A binder at this site has to cover exposed aromatic rings while accommodating the negative charges beside them. The target is a homolog of glutathione-dependent formaldehyde-activating enzyme. One of its helices displays F134 and F137 among the glutamates E135 and E141, with E142 just beyond, while its loops contribute W68, F111 and another glutamate, E89.

Target sequence: MNDAMTLRGSCLCGAVTLSVEAERQNVAACHCQMCRTWGGGPLLAMESVGRVTLEGEDQVSIYASSDWAERGFCRHCGTHLFYRLRTGEHYAVPVGLVDSGEAWTFDSQIFIDEKPGWYHFGNATKDLTGQQVFEAFQAGEE

The binder is a helical miniprotein of 88 residues. Its helix 3 supplies most of the starting contacts, helix 1 lies against the target helix that carries F134, and helix 2 meets the target loops around W68 and T87.

Starting binder: SPAAKRRRKRLYLKGARRAIRKAKRVLEKVKKDDPEAAALLRLAIEILEKLKASPGVPTPQQMFAVFQFFMVAKQKGRRHEERMAAAQ

In silico complex, binder last:
């Protein structure tokens, strides 16, 4: 009983609800161009997402954003719900979708090399380029 | 620089091969009793092979994708081990 919690949220119109298992309440910002184009700014997403379950899945539109990934949004209100691999397993969920109070810790920024110069977060974060995330994965070998 | 691009490509190929090996090992563990996981791992391997074969210097997004697919394989392996332990 040592980590997983279930957080719930919905799109603006209520047609889609989601339940998200999370091991920790940590937030990362993704500054990649695709995320900024999709949402008008960096994507502030839950870092430790496990199982994602959707109610109203037939109301979700899917956009294949690359050969390996897709983005989901509510077809009625346009609320952005997730980025996921085409396998449907690895989700990035906007943190604003879930009702979790003030327990979140914003501690990481990725694709920092794609961040525009005209904004900065004041939080103390670990900042990585996409290549640096990959290099850390290689060094960690598991 | 050209040297940096070559290093980046070598790092990428090493990571892609590692991710493919992990996914294949986990596939062998789960294919008899978890057909859903097996199907997803086969798709992941197909995508990883295409990422590995992609010409040129890998983009940061491609490198991140390889990492994400490695994590999918790792998660499927961990869940399988948990099921085996619970069924003892």
């Amino acid at each position: 009983m040592n980590d997983a919690m279930t957080l719930r949220g919905s799109c603006l119109c209520g047609a889609v609800t989601l339940s998200v298992e999370a091991e920790r309440q940590n937030v990362a910002a993704c500054h990649c161009q695709m995320c900024r184009t999709w949402g008008g700014g960096p994507l502030l997403a839950m870092e430790s997402v496990g199982r994602v379950t959707l109610e109203g899945e037939d109301q979700v539109s899917i956009y294949a954003s690359s050969d390996w990934a897709e983005r989901g949004f509510c077809r009625h209100c346009g609320t952005h719900l997730f980025y996921r691999l085409r396998t449907g397993e690895h989700y990035a969920v906007p943190v604003g979708l879930v009702d979790s109070g003030e327990a979140w810790t914003f501690d990481s920024q990725i694709f920092i090399d794609e961040k525009p110069g005209w904004y900065h977060f004041g939080n103390a974060t670990k900042d990585l380029t996409g290549q640096q995330v990959f290099e850390a994965f290689q060094a960690g070998e598991e | 620089s050209p040297a940096a691009k070559r290093r980046r490509k070598r790092l990428y190929l090493k990571g892609a091969r590692r991710a493919i090996r992990k996914a294949k090992r986990v596939l062998e563990k789960v294919k008899k009793d978890d057909p859903e996981a097996a199907a997803l791992l086969r798709l992941a391997i197909e995508i990883l092979e295409k990422l590995k074969a992609s010409p040129g210097v890998p983009t940061p997004q491609q490198m991140f994708a390889v990492f994400q697919f490695f994590m999918v394989a790792k998660q499927k392996g961990r869940r399988h081990e948990e099921r085996m332990a619970a069924a003892q």

All structures here are models, and all effects on binding are predicted from them rather than measured. Each step mutates the reference, meaning the best design so far, and is judged against it.

## Step 1: L40→K

One would expect the L40→K variant to bind the target more tightly than the starting design. On binder helix 2, the leucine rests against target T87 and E89. The lysine gives up T87 but stays against E89 and forms a salt bridge with it. A hydrocarbon stem ending in a positive charge plausibly suits this acidic neighbor better. The variant becomes the reference.

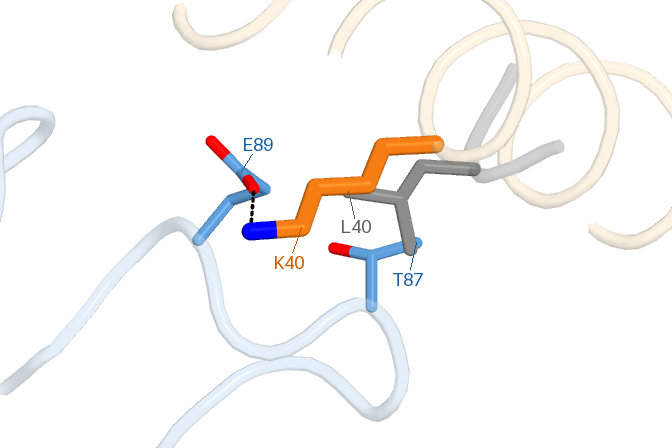
L40→K beside target T87 and E89, with the old side chain in gray, the new one in orange and target residues in blue. These views use one predicted model apiece and draw its polar contacts as dashes; the text goes by what most predictions agree on, which may be fewer bonds.

## Step 2: L51→A

With L51→A, the binder is expected to bind less tightly. The leucine on helix 2 touches target W68, whereas alanine makes no lasting contact, and binder M63 also loses target Q131. The likely cost is reduced nonpolar cover for the tryptophan ring. L51 stays.

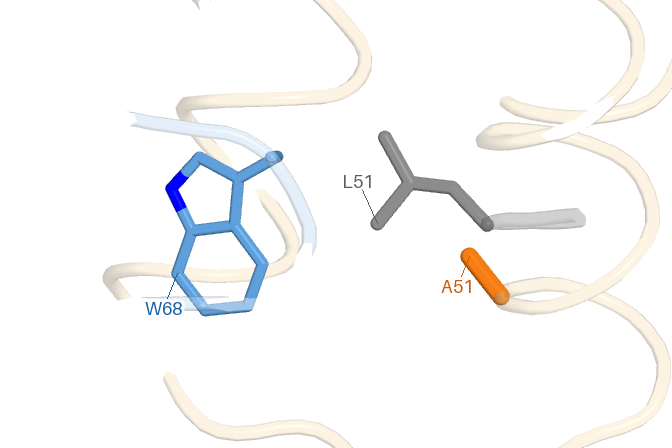
L51→A next to target W68.

## Step 3: F64→M/F67→M

Were the binder to take on F64→M/F67→M, the predicted result would be improved binding. Both positions lie on helix 3. Position 64 keeps target F111 and V133 but loses I110, while position 67 adds target F134 to V133 and F137. Flexible methionines may fit among these rings more easily than rigid phenylalanines do.

Elsewhere, binder F70 and K74 engage target E141, while binder R18 loses target F137 and binder K40 loses its salt bridge. Neither mutation can be credited alone, and both are carried forward.

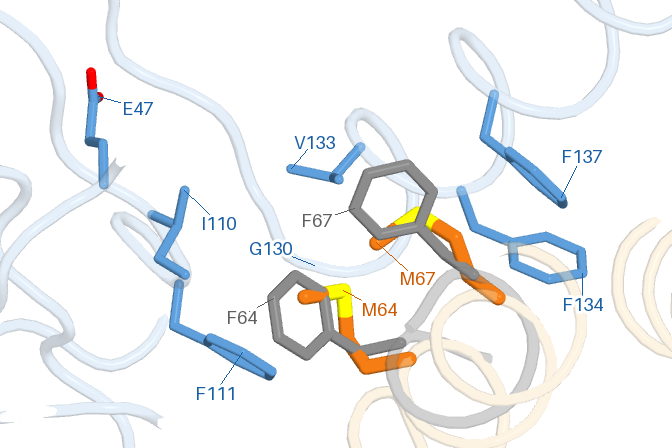
F64→M/F67→M among target residues including I110, F111, V133, F134 and F137.

## Step 4: K74→T

In this binder, K74→T is predicted to reduce binding sharply. The lysine on helix 3 forms a salt bridge with target E141. Threonine, short and uncharged, finds no steady partner, and the whole binder sits differently in the model. This suggests that the charge pair helps to position the binder. The reference keeps K74.

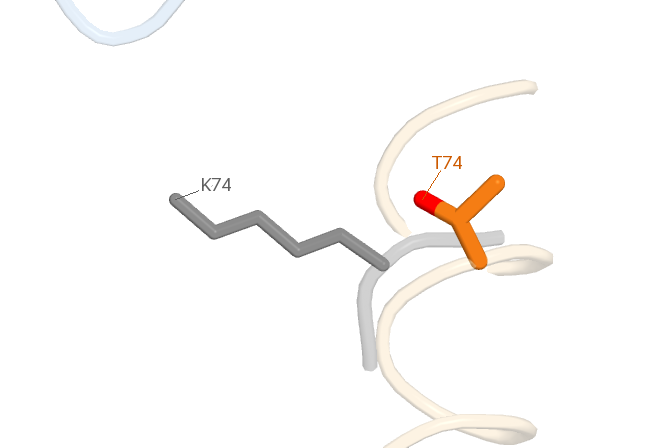
K74→T with the old binder laid onto the new pose, where no target residue is near enough to draw.

## Step 5: R8→Y/M64→V

One would expect the R8→Y/M64→V variant to bind about as tightly as the reference. On helix 1, tyrosine stays against target Q131 but lacks the arginine's hydrogen bond. The smaller valine at 64 keeps target F111 and loses V133. Binder P60 gains target G130, and binder M67 loses target F134. These changes may be minor or may offset one another. Neither mutation is kept.

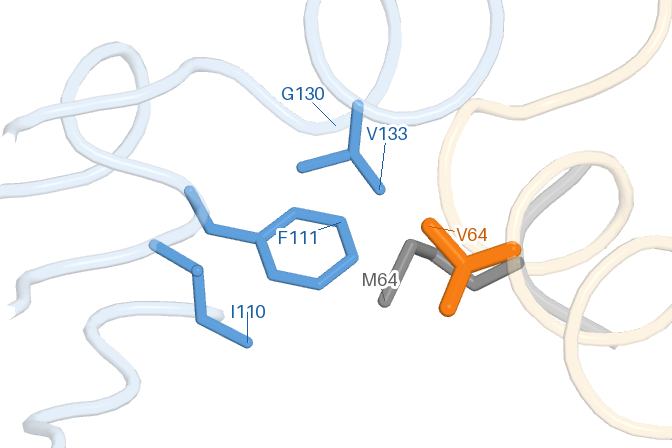
M64→V with target I110, F111, G130 and V133.

## Step 6: F70→M/Q75→R

With F70→M/Q75→R, tighter binding is expected. On helix 3, M70 retains target F137 but not E141, and R75 grazes target H90 where glutamine had no steady contact. Binder M71 also gains H90, while binder L11 and R18 lose target Q138 and E141, respectively. These contacts do not clearly explain the gain, although extra positive charge may suit the acidic surface. The pair enters the reference.

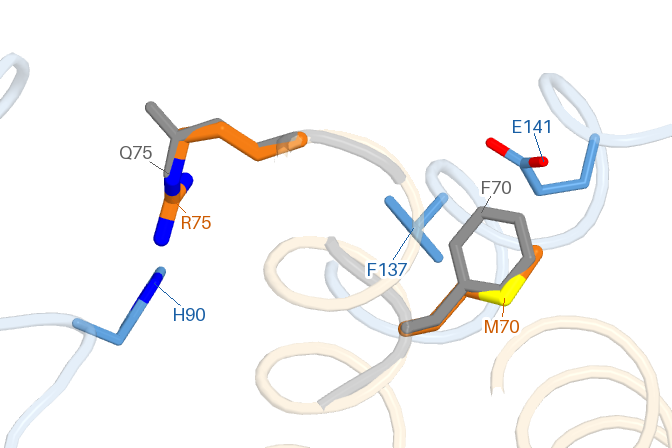
F70→M/Q75→R near target H90, F137 and E141.

## Step 7: Y12→F/K76→G

Were the binder to adopt Y12→F/K76→G, predicted binding would hardly change. Either ring at position 12 on helix 1 only brushes target F134. Glycine at 76 on helix 3 removes a salt bridge to target E89, and binder R18 loses a hydrogen bond to target Q138. The K76 bridge therefore seems to contribute little overall. The reference is unchanged.

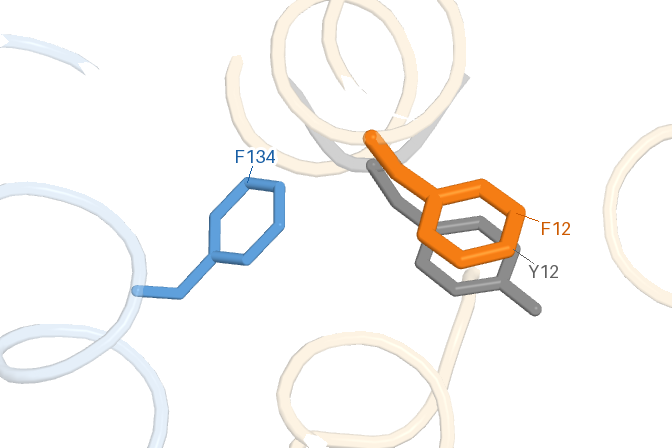
Y12→F beside target F134.

## Step 8: K76→L

In the models, K76→L boosts binding. Leucine lies against target E89 in place of the salt bridge. Binder R75 gains a hydrogen bond to the backbone of target S48, and binder F69 and R18 reach target T87 and E141. Some packing is lost at binder P60, Q68 and K74.

Glycine also removed the charge, in a double mutant with no predicted gain, so the benefit probably comes from leucine's packing or the adjustments around it. L76 joins the reference.

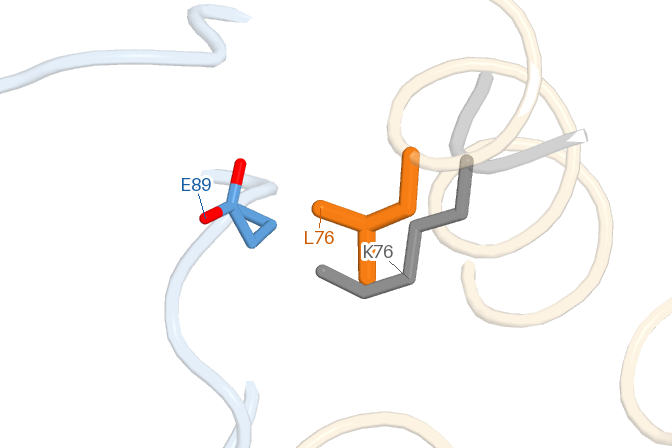
K76→L next to target E89.

## Step 9: R18→K

One would expect the R18→K variant to hold the target about as tightly as the reference does. Lysine at this helix 1 position preserves the salt bridge to target E142 but no longer lies against E141. The charge may matter more here than the shape of the group carrying it. R18 is retained.

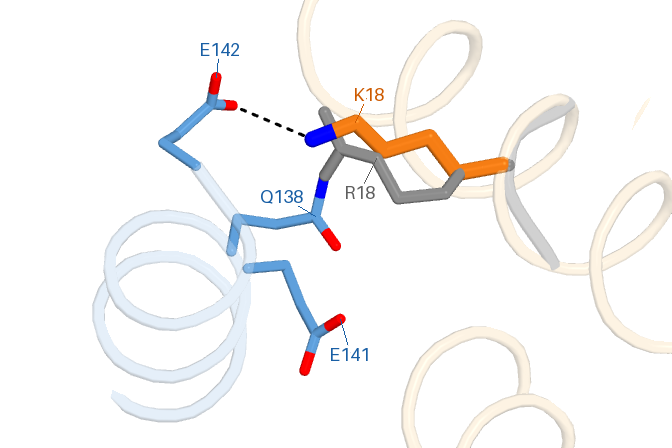
R18→K with target Q138, E141 and E142.

## Step 10: K5→E/K74→R

With K5→E/K74→R, the binder is expected to bind much as before. Position 5 on helix 1 has no steady target contact with either charge. At 74, arginine maintains the salt bridge to target E141, so the interface chemistry is largely conserved. Neither mutation is carried forward.

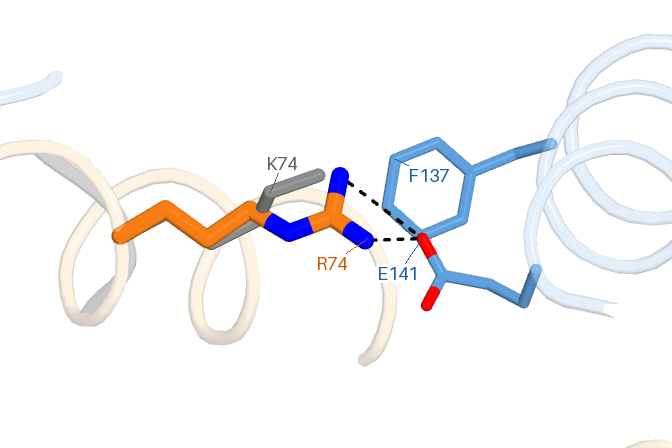
K74→R, from the double mutant, beside target F137 and E141.

## Step 11: K74→R

Were the binder to take on K74→R alone, computed binding would be essentially unchanged. Arginine again pairs with target E141 and here also touches F137, while binder P60 regains target F111. Set beside the threonine result, this suggests that position 74 needs a long, positive side chain and that either one will serve. K74 stays.

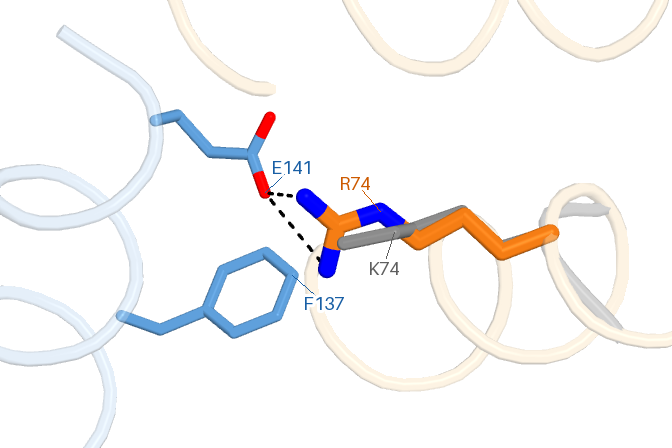
K74→R alone, with target F137 and E141.

## Step 12: K14→R

In this binder, K14→R does not appreciably alter predicted binding. Both side chains reach from helix 1 to form a salt bridge with target E142, which probably explains the tolerance. Binder R18 loses its contact with target E141 at no evident cost. The reference keeps its lysine.

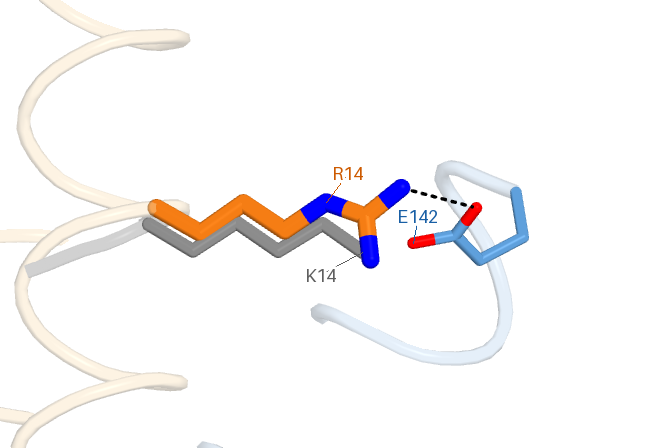
K14→R near target E142.

## Step 13: P60→N/M70→S

One would expect P60→N/M70→S to roughly match the reference in binding. On helix 3, asparagine trades proline's contact with target G130 for F111 and hydrogen bonds to target D113 and E114. Serine at 70 still touches target F137.

Among other shifts, binder K22 gains a salt bridge to target E141, while binder K14 loses its bridge and binder Q61 its hydrogen bond to target E114. New polar contacts need not bring a net gain, since they can displace others and must compete with water. The pair is not kept.

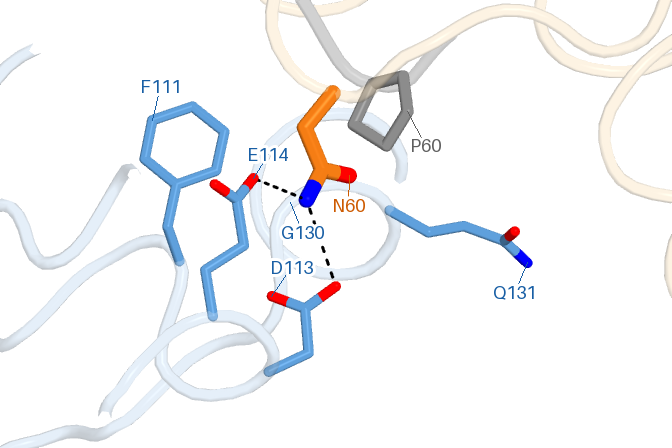
P60→N among target F111, D113, E114, G130 and Q131.

## Step 14: I47→Y/L51→Y

With I47→Y/L51→Y, the binder is expected to bind more weakly. Both helix 2 positions still touch target W68. Y47 leaves target R86 for D67, whose backbone it hydrogen bonds, and binder L43 also loses R86. Binder Q61 and Q68 gain packing on target W68 and Y83, so the contacts alone do not explain the decline. Bulky, partly polar rings may fit here less well than aliphatic chains, though either mutation could be responsible. I47 and L51 remain.

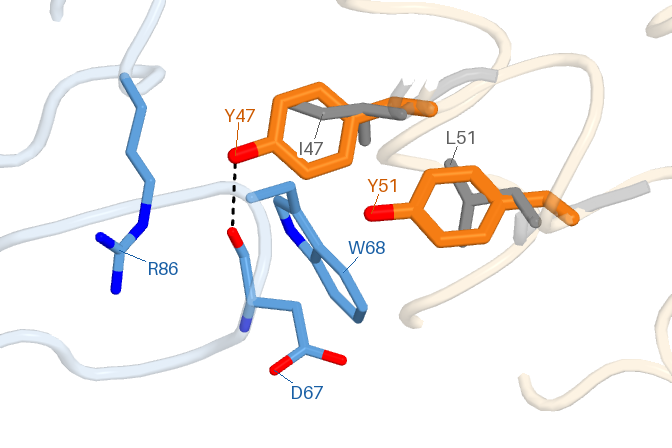
I47→Y/L51→Y around target D67, W68 and R86.

## Step 15: M67→A/R75→K

Were the binder to acquire M67→A/R75→K, the predicted result would be a large loss of binding. M67 spans target V133, F134 and F137, of which alanine reaches only F137. Lysine at 75 keeps the hydrogen bond to the backbone of target E89 and adds a salt bridge to that residue, but loses target S48 and G50.

Binder M70 also leaves target F137, and binder K14 loses its salt bridge. Thinner hydrophobic packing is a plausible cause, but the two mutations are not tested separately. The reference stands.

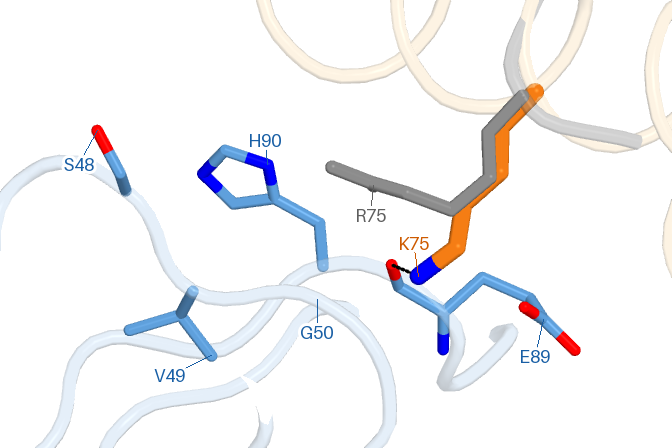
R75→K with target S48, V49, G50, E89 and H90.

## Step 16: Q62→E

In the models, Q62→E leaves binding about where it was. Glutamine and glutamate have similar shapes, and either one rests against target W68 from helix 3. The contact seems to depend more on shape than on charge. Q62 is kept.

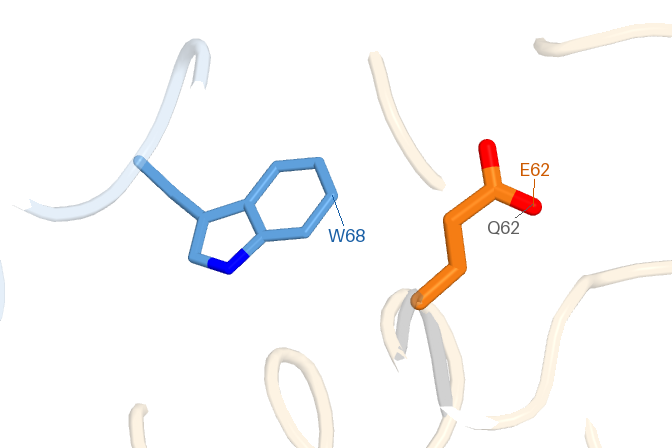
Q62→E beside target W68.

## Step 17: L11→M/P60→S

One would expect the L11→M/P60→S variant to bind about as well as the reference. Methionine on helix 1 touches target F134 and E135 just as leucine does. Serine at 60 keeps target G130 and adds F111. The existing contacts survive, which fits the similar outcome, and neither mutation is adopted.

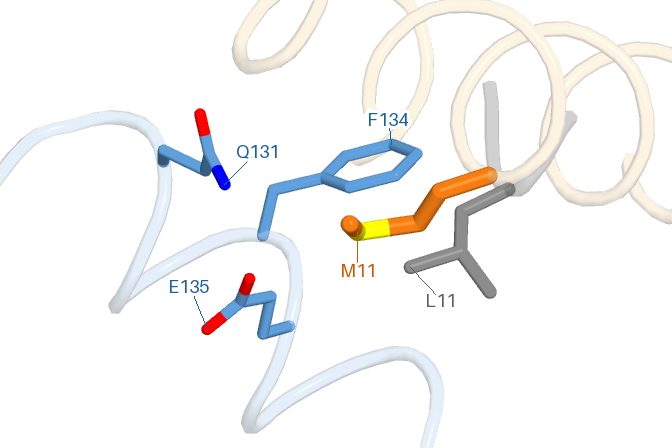
L11→M near target Q131, F134 and E135.

## What this target wants

The best design overall is the reference set in step 8, which carries L40→K/F64→M/F67→M/F70→M/Q75→R/K76→L. It is predicted to bind far better than the start, and its interface is modelled with confidence.

Final binder: SPAAKRRRKRLYLKGARRAIRKAKRVLEKVKKDDPEAAAKLRLAIEILEKLKASPGVPTPQQMMAVMQFMMVAKRLGRRHEERMAAAQ

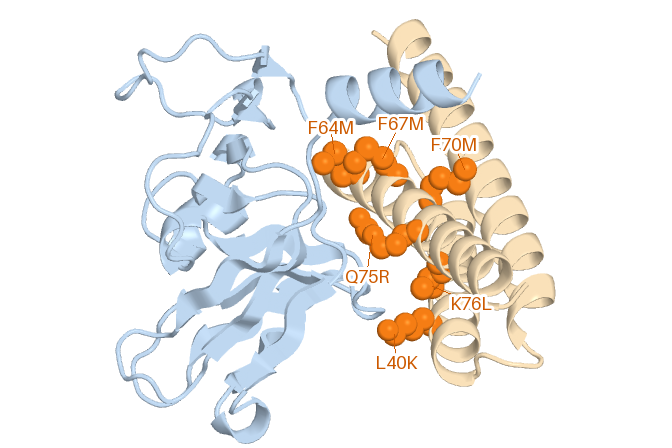
The final complex, with the target in pale blue, the binder in pale orange and the side chains that differ from the start as orange spheres.

The predictions favor a nonpolar face on binder helix 3 against target F111, V133, F134 and F137. Methionines at binder 64, 67 and 70 help form that face, although each arrived as part of a pair. Smaller residues at 64 and 70 are tolerated in the combinations tried, whereas 67 appears to need its reach. Against target W68, the favored helix 2 residues are the aliphatic I47 and L51.

Around this core, the predictions favor positive charge at particular places: lysine or arginine at binder 74 for target E141, and lysine at binder 40 for target E89. Either basic residue serves at binder 14 and 18, facing target E142. In the best design, binder R75 bonds to the target's loop backbone, while at 76 leucine is preferred even to a lysine that forms a salt bridge. Binder positions 60 and 62 accept the polar replacements tried.

The changes to avoid, on these predictions, are a short, neutral residue at binder 74, alanine at 51, tyrosines at 47 and 51 together, and alanine at 67 combined with lysine at 75.